The target is a DUF1344 domain-containing protein from unclassified Candidatus Rokubacteria.

Target sequence: MKKKAIGMAVALLLVFAVGRARAEEIQGKIKSLDTTDRVFALEDGTQIWVAEGLSMGTLKEGASVKASYEERDGRKVATSIEVK

Starting nanobody, numbered sequentially along the chain: QVQLQESGGGLVQPGSSLRLSCAASGFNVSVRYLHWVRQAPGKGPEWVSIISPFGNTTNYATSVKGRFSISRDNPSKTLYLQMNSLRPEDSAVYYCARGWGFSSSPDEYLLSVDYRGQGTQVTVSS

Predicted starting complex, target first:
């Protein structure tokens, strides 16, 4: 279902005790974007890489997004992105 | 073509200060983690410092903590390293480097580097 607010302390303590191995969600406004390297940064400084094959065509600075991501080699890699 | 060009190195006396600059181009600087890495003659590379895309998170090797300060100016695409209270053991070629993601493991900082510049020589000697 929906996870409107990310990072509630309760969810972190109980659900994520073994780490965030599976896809996680994050929401935020894109502050900076590099379509060549397939990476963007949200206003809070979080860096998100965009998986191969996933479209970046609707992504731009100022856009509000909800992204599902996985950790890969120390990077947060989005596997789906919804522009609000 | 990604470019990172360091400057500001030189020969200084112990206790001196020096400020290094790195001009970046060919990529969107403001989305990337940036690093300083140094290498002394006959030694392997040593990670020095990391700064997050907007400068709000920094970290330092214990050997320089309290003496060095990393900063960045995204509009000018420039990374800086302010080095205070310099010691002979700080002598090295200093490299500006681009990497991916922030890691909690110092060993992974060097592995995360995907590009580095040509370096600038810093020599601390009386």
């Amino acid at each position: 279902m929906k996870k409107k607010a990310i990072g509630m302390a309760v969810a972190l303590l109980l659900v994520f005790a073994v780490g965030r191995a599976r896809a996680e969600e994050i929401q935020g406004k894109i502050k900076s974007l590099d379509t060549t390297d397939r990476v963007f940064a949200l206003e809070d400084g979080t860096q998100i890489w965009v998986a191969e094959g996933l479209s970046m065509g609707t992504l731009k600075e100022g856009a509000s997004v909800k992204a599902s991501y996985e950790e890969r080699d120390g990077r947060k890699v989005a596997t789906s992105i919804e522009v609000k | 073509q990604v470019q990172l060009q360091e400057s500001g190195g030189g020969l200084v006396q112990p206790g001196s200060s020096l400020r290094l600059s790195c001009a970046a181009s060919g990529f969107n600087v403001s989305v990337r983690y940036l690093h300083w890495v140094r290498q002394a003659p006959g030694k392997g590379p040593e990670w020095v410092s990391i700064i997050s895309p907007f400068g709000n998170t920094t970290n330092y090797a214990t050997s320089v903590k309290g003496r060095f300060s990393i900063s960045r100016d995204n509009p000018s695409k420039t990374l800086y390293l302010q080095m205070n209270s310099l010691r002979p053991e700080d002598s090295a070629v200093y490299y500006c480097a681009r990497g991916w993601g922030f890691s909690s493991s110092p060993d992974e900082y060097l592995l995360s580097v995907d590009y580095r510049g040509q370096g600038t020589q810093v020599t601390v000697s009386s």

Nothing here is measured in a lab: the structures are computed, and each effect is judged by how a structure prediction model scores the interface.

Trial 1. In the binder's CDR1, Ser30 hydrogen-bonds to target Ser32 and Tyr33 rests against target Gln47. What do S30G and Y33K do together?

Prediction: The variant scores far below the starting design, which remains the baseline. The model cannot place it reliably. Losing the hydroxyl, the ring or both may be responsible.

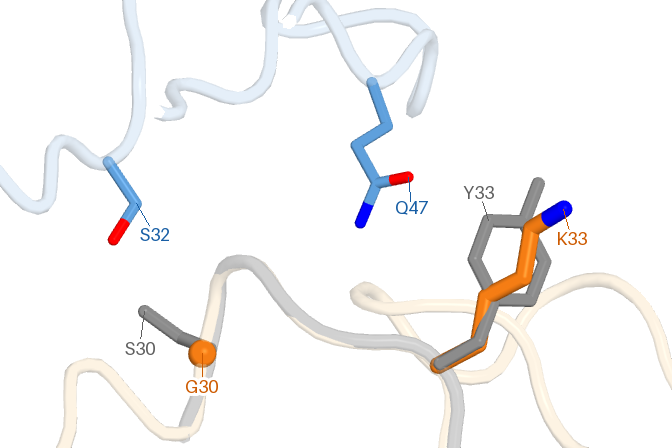
S30G and Y33K overlaid on the earlier pose near target Ser32 and Gln47, with old side chains gray, new ones orange and target residues blue. Dashes in these pictures mark polar contacts in a single prediction; the description keeps to bonds found in a majority of the models.

Trial 2. Binder Val113, in CDR3, has no steady contact with the target. How does V113I fare?

Prediction: It is superior by the score and joins the baseline. Ile113 makes no steady contact either, so direct interactions do not explain the gain.

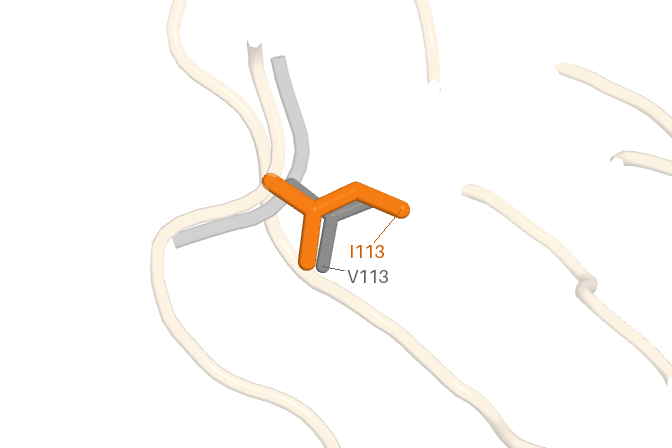
V113I, with no target residue near enough to draw.

Trial 3. Binder Asn56, in CDR2, only grazes target Asp44. What follows from N56Y?

Prediction: Predicted affinity is lower, and the baseline stands. Tyr56 lies against target Asp37 and Trp49, its backbone hydrogen-bonding to Asp37, while binder Phe54 gains contact with target Ser32. In this setting, the tyrosine may compete for a patch that binder Arg32 already uses.

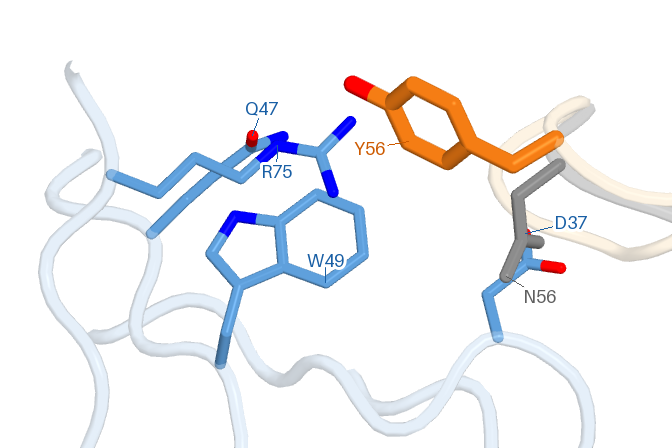
N56Y, with the old binder laid onto the new pose, near target Asp37, Gln47, Trp49 and Arg75.

Trial 4. Binder Phe27, in CDR1, brushes target Asp34. Trp100, in CDR3, lies against target Trp49 and Arg75, and its backbone hydrogen-bonds to Trp49. What happens with F27H and W100D?

Prediction: The pair is predicted to impair binding severely and is dropped. No dependable pose emerges. Trading a broad ring for a small acid plausibly removes important packing, though neither swap is isolated.

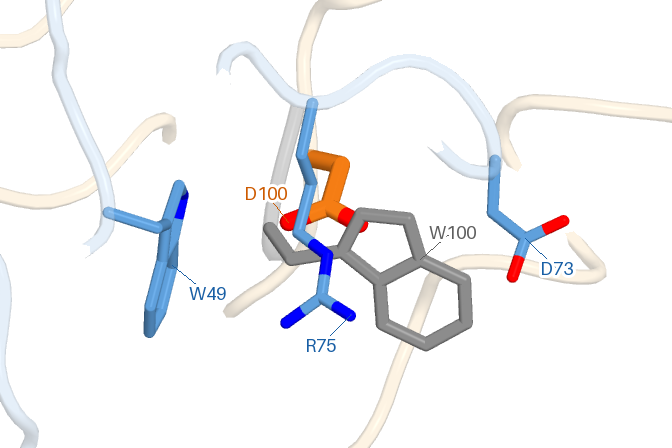
W100D overlaid on the earlier pose, near target Trp49, Asp73 and Arg75.

Trial 5. Binder Phe54, in CDR2, nestles against target Lys31, Ala41 and Gly45. What is the effect of F54R?

Prediction: It underperforms badly in silico, so Phe54 stays. The binder's placement becomes uncertain. Alanine, glycine and the lysine's carbon chain offer a largely nonpolar surface that probably suits a ring, and the lysine's charge may repel arginine.

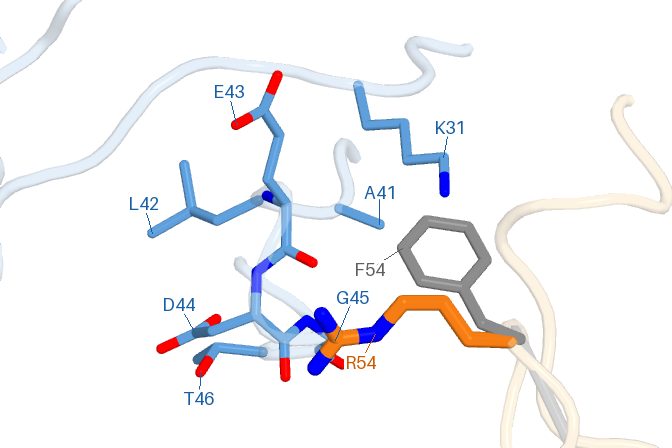
F54R overlaid on the earlier pose, with target residues including Lys31, Ala41 and Gly45.

Trial 6. Binder Val31, in CDR1, sits among target Ser32, Leu33, Val39 and Phe40, its backbone hydrogen-bonding to Gln47. How does V31N compare?

Prediction: It scores below the baseline and is not kept. The binder adopts another pose, in which Asn31 touches target Ser32 and hydrogen-bonds to Glu61 and the Leu33 backbone. A polar amide seems poorly matched to the mostly hydrophobic niche that valine fills.

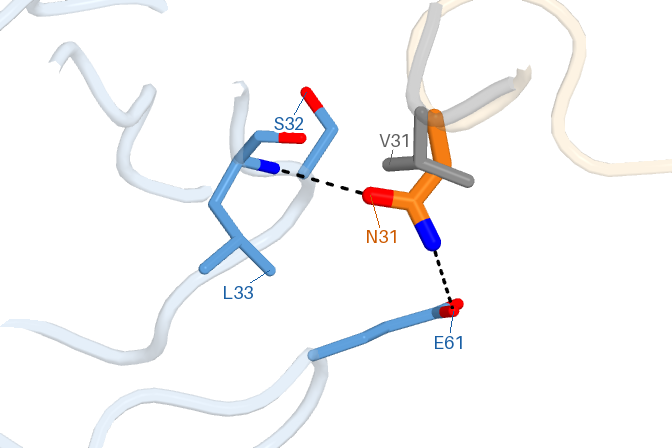
V31N, with the old binder laid onto the new pose, near target Ser32, Leu33 and Glu61.

Trial 7. Binder Ser103, in CDR3, has no consistent partner on the target. What does S103R do?

Prediction: Predicted affinity is much lower, and serine is retained. The model finds no convincing arrangement for the complex. The serine's contacts do not explain this, although a long, charged side chain might disturb the loop.

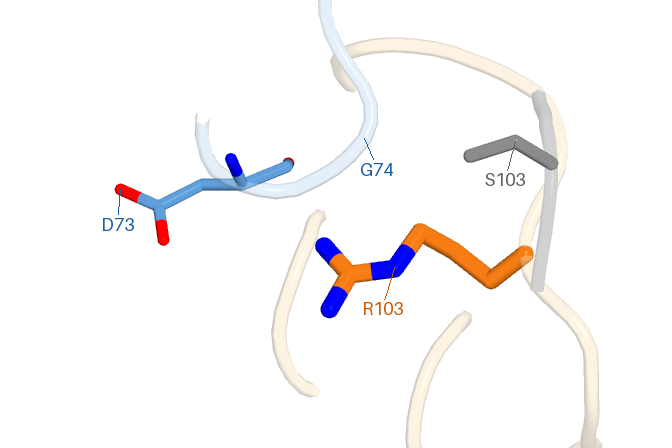
S103R overlaid on the earlier pose, near target Asp73 and Gly74.

Trial 8. Binder Arg32, in CDR1, forms a salt bridge with target Asp37 and leans on Trp49. What comes of R32V?

Prediction: The swap is far inferior by the score and is discarded. The pose is no longer trustworthy. Valine cannot hydrogen-bond to Asp37 through its side chain and is probably too short to cover Trp49.

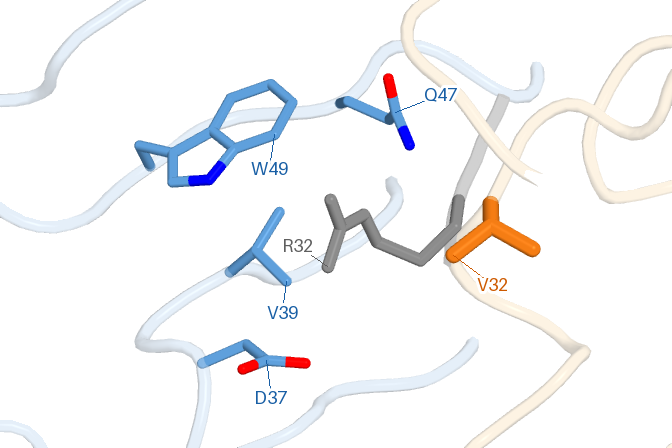
R32V beside target Asp37, Val39, Gln47 and Trp49.

Trial 9. Starting again from binder Arg32, with its links to target Asp37 and Trp49, what comes of R32Y?

Prediction: The swap is predicted to improve binding greatly and joins V113I in the baseline. Tyr32 hydrogen-bonds to Asp37 and lies against Trp49. Elsewhere, binder Phe54 gains contact with target Ser32, binder Asn56 hydrogen-bonds to the target's Asp44 backbone, and the binder's Gly99 backbone bonds to target Gln47. Binder Trp100 loses its packing against Trp49. Position 32 apparently needs no positive charge, since a ring tipped with a hydroxyl can serve both the aromatic and the acidic partner.

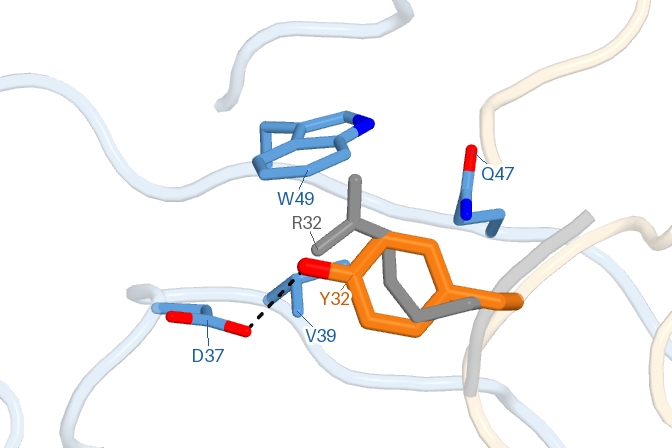
R32Y beside target Asp37, Val39, Gln47 and Trp49.

Trial 10. Binder Glu108, in CDR3, makes no regular contact with the target. Where does E108Y stand?

Prediction: It underperforms the baseline in silico and is set aside. Tyr108 also lacks a steady partner, though binder Phe54 now touches target Glu43. These contacts leave the decline unexplained.

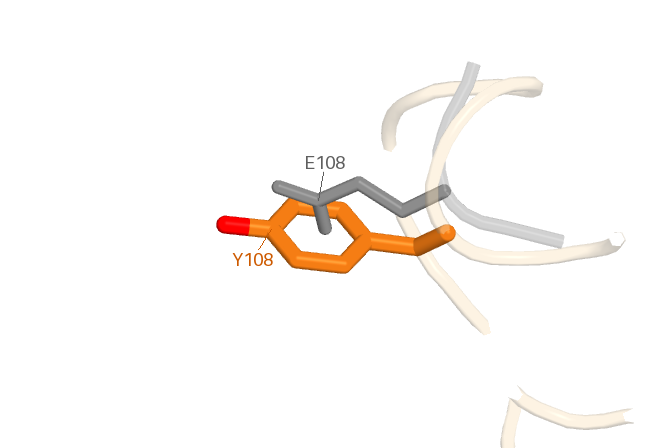
E108Y, with no target residue within drawing range.

Trial 11. In the binder's CDR1, Phe27 lightly contacts target Asp34 and Asp37, while Tyr32 bonds to Asp37 and rests on Trp49. What do F27K and Y32T do?

Prediction: Together they score far below the baseline, and neither is kept. The binder has no well-defined placement. Threonine, like valine, may be too short at position 32, but a contribution from Lys27 cannot be excluded.

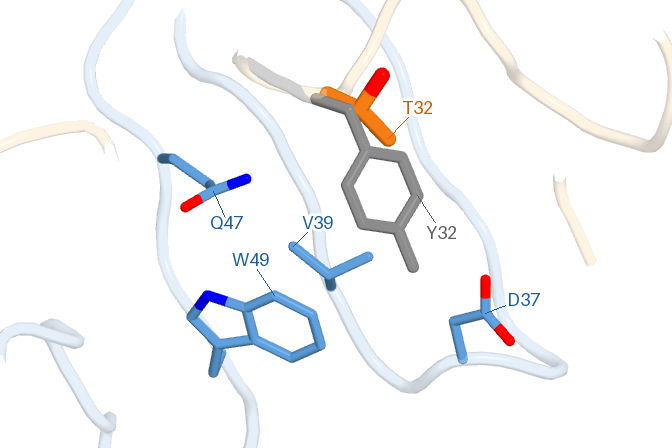
Y32T overlaid on the earlier pose, near target Asp37, Val39, Gln47 and Trp49.

Trial 12. Binder Trp100 now hydrogen-bonds to the backbone of target Asp73 and lies along Gly74 and Arg75. How does W100Q fare?

Prediction: Predicted affinity is far lower, so Trp100 stays. The model cannot settle on a pose. Glutamine can also donate a hydrogen bond, which suggests that the indole's size and shape matter too.

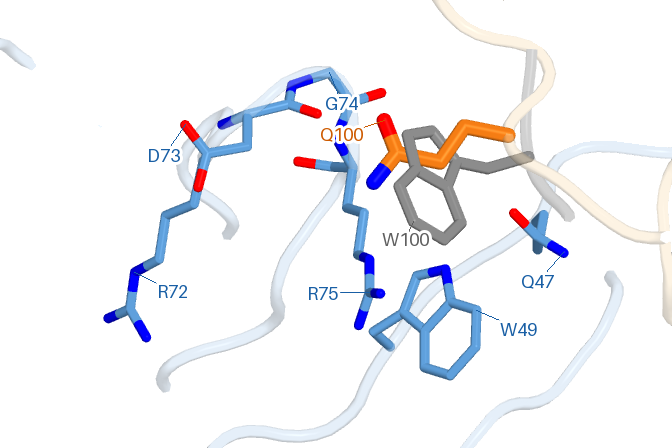
W100Q overlaid on the earlier pose, with target residues including Trp49, Asp73, Gly74 and Arg75.

Trial 13. Binder Asn56 now hydrogen-bonds to the backbone of target Asp44, and Leu111, in CDR3, has no steady target contact. What happens with N56Y and L111H?

Prediction: The pair outperforms the baseline in silico, and both swaps are carried forward. Tyr56 rests against Asp44, and His111 just reaches target Asp73. Unlike in trial 3, the tyrosine stays by Asp44, perhaps because Tyr32 has settled the neighboring contacts. Either swap, or both, could account for the gain.

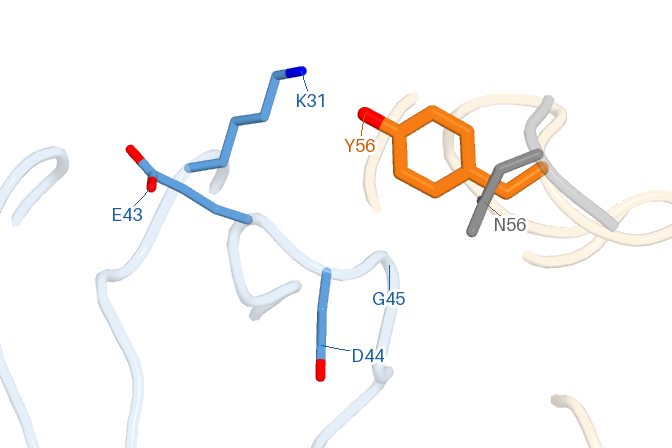
N56Y beside target Lys31, Glu43, Asp44 and Gly45.

Trial 14. Binder Glu108 still has no regular target partner. What does E108Y do on this updated baseline?

Prediction: It is inferior by the score again, now by a wide margin, and glutamate stays. Tyr108 makes no steady contact, so the cause may be indirect, perhaps a change in CDR3 shape.

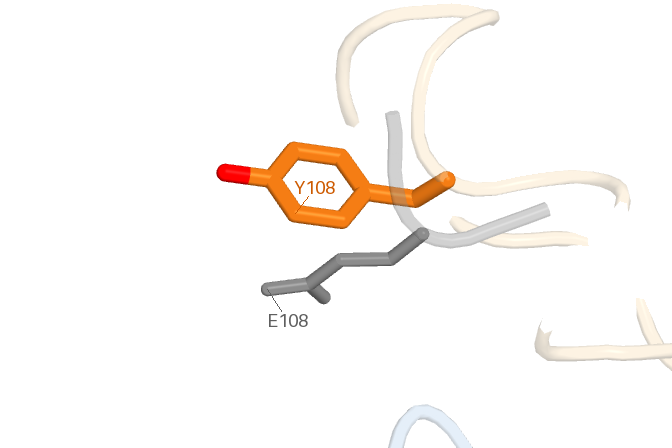
E108Y, with no target residue close enough to show.

Trial 15. Binder Phe54 now covers target Lys31, Ser32, Ala41 and Gly45. What is the effect of F54A?

Prediction: The swap is predicted to impair binding sharply and is rejected. No reliable complex results. With arginine also faring poorly, neither bulk nor nonpolar character alone seems sufficient, and this patch probably favors a broad hydrophobic face.

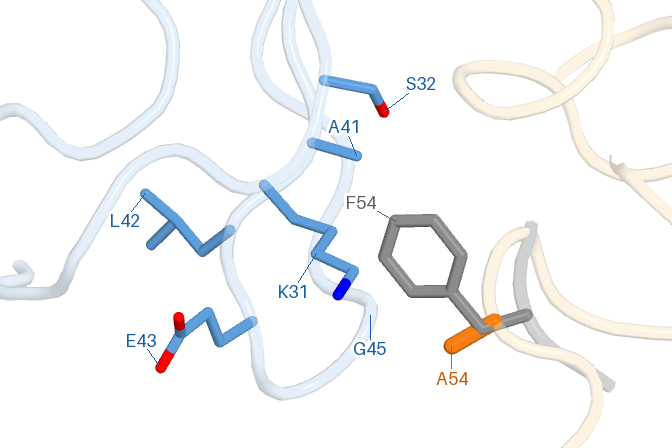
F54A with target residues including Lys31, Ser32, Ala41 and Gly45.

Trial 16. Binder Tyr32 hydrogen-bonds to target Asp37 and presses against it, Val39 and Trp49. Binder Trp100 engages target Asp73, Gly74 and Arg75. What follows from Y32F and W100T?

Prediction: The variant scores far below the baseline, which is unchanged. The pose shifts, and neither new residue holds a steady contact. Removing the tyrosine hydroxyl and the indole may loosen both anchors, but their shares cannot be separated.

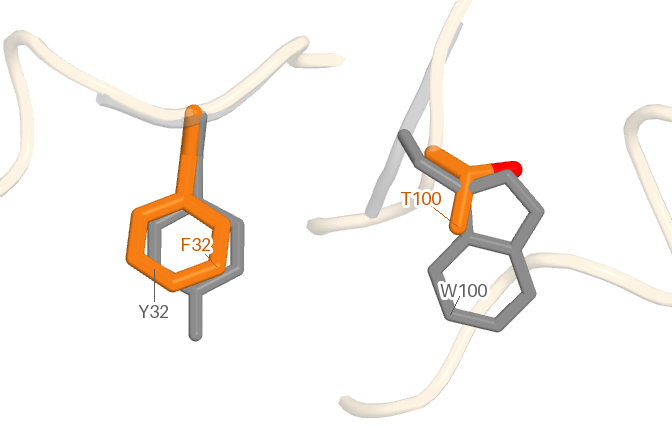
Y32F and W100T, with the old binder laid onto the new pose and no target residue near enough to draw.

Trial 17. Binder Val29, in CDR1, has no consistent target contact. How does V29A compare?

Prediction: Predicted affinity is about the same, and the baseline keeps valine. Ala29 likewise has no steady partner, so the trimmed methyl groups appear to matter little to the interface.

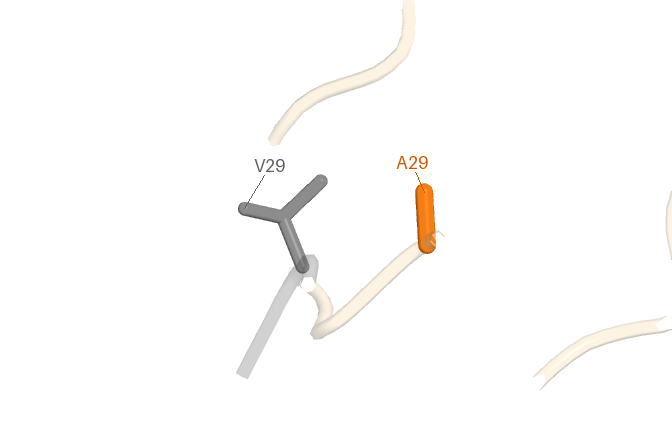
V29A, with no target residue within drawing range.

Trial 18. Binder Trp100 still bonds to the target's Asp73 backbone and lies along Gly74 and Arg75. What does W100Y do?

Prediction: It underperforms heavily in silico, and tryptophan is retained. Tyr100 keeps those contacts and adds one with target Trp49, but binder Phe102 loses its contact with target Gly74. Tryptophan's particular shape may seat this part of CDR3 in a way that tyrosine cannot.

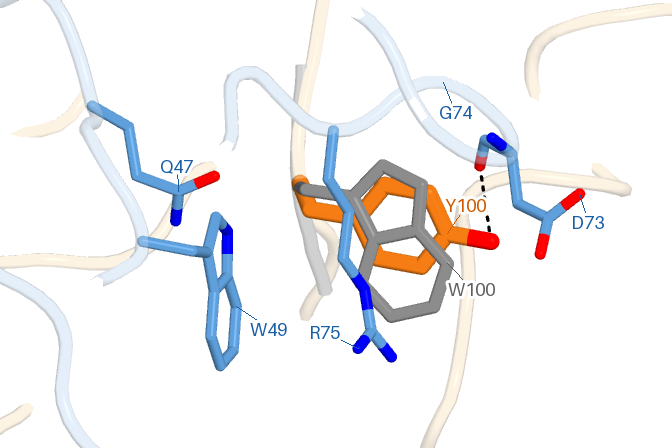
W100Y beside target Gln47, Trp49, Asp73, Gly74 and Arg75.

The best design overall comes from trial 13. It carries R32Y, N56Y, L111H and V113I, scores far above the start, and has a confidently predicted interface.

Final sequence: QVQLQESGGGLVQPGSSLRLSCAASGFNVSVYYLHWVRQAPGKGPEWVSIISPFGYTTNYATSVKGRFSISRDNPSKTLYLQMNSLRPEDSAVYYCARGWGFSSSPDEYLHSIDYRGQGTQVTVSS

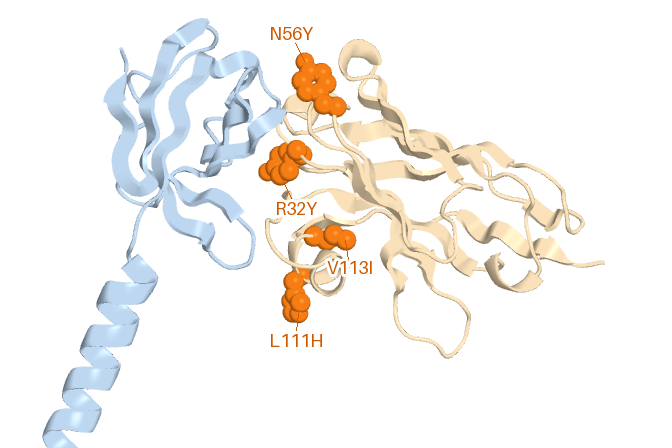
The whole final complex, with the target pale blue, the binder pale orange and side chains that differ from the start as orange spheres.

The predictions favor a binder whose CDR1 sets a small hydrophobic Val31 against target Leu33, Val39 and Phe40, and whose position 32 reaches both target Asp37 and Trp49, with tyrosine the best residue tried. CDR2 supplies the Phe54 ring for the surface around target Ala41 and Gly45. CDR3 supplies Trp100 for target Asp73 through Arg75, supported by binder Phe102. Polar links complete the modelled interface: binder Asn28 and Ser30 hydrogen-bond to target Ser32, and binder Arg98 pairs with target Asp37, though none is tested alone.

Ile113 is also favored, as is Tyr56 together with His111 when Tyr32 is present. The predictions argue against a polar amide at binder position 31, short side chains at 32, losing the ring at 54, and replacing Trp100, even with tyrosine. They also disfavor Arg103 and Tyr108, so a position without steady target contact is not necessarily free to change.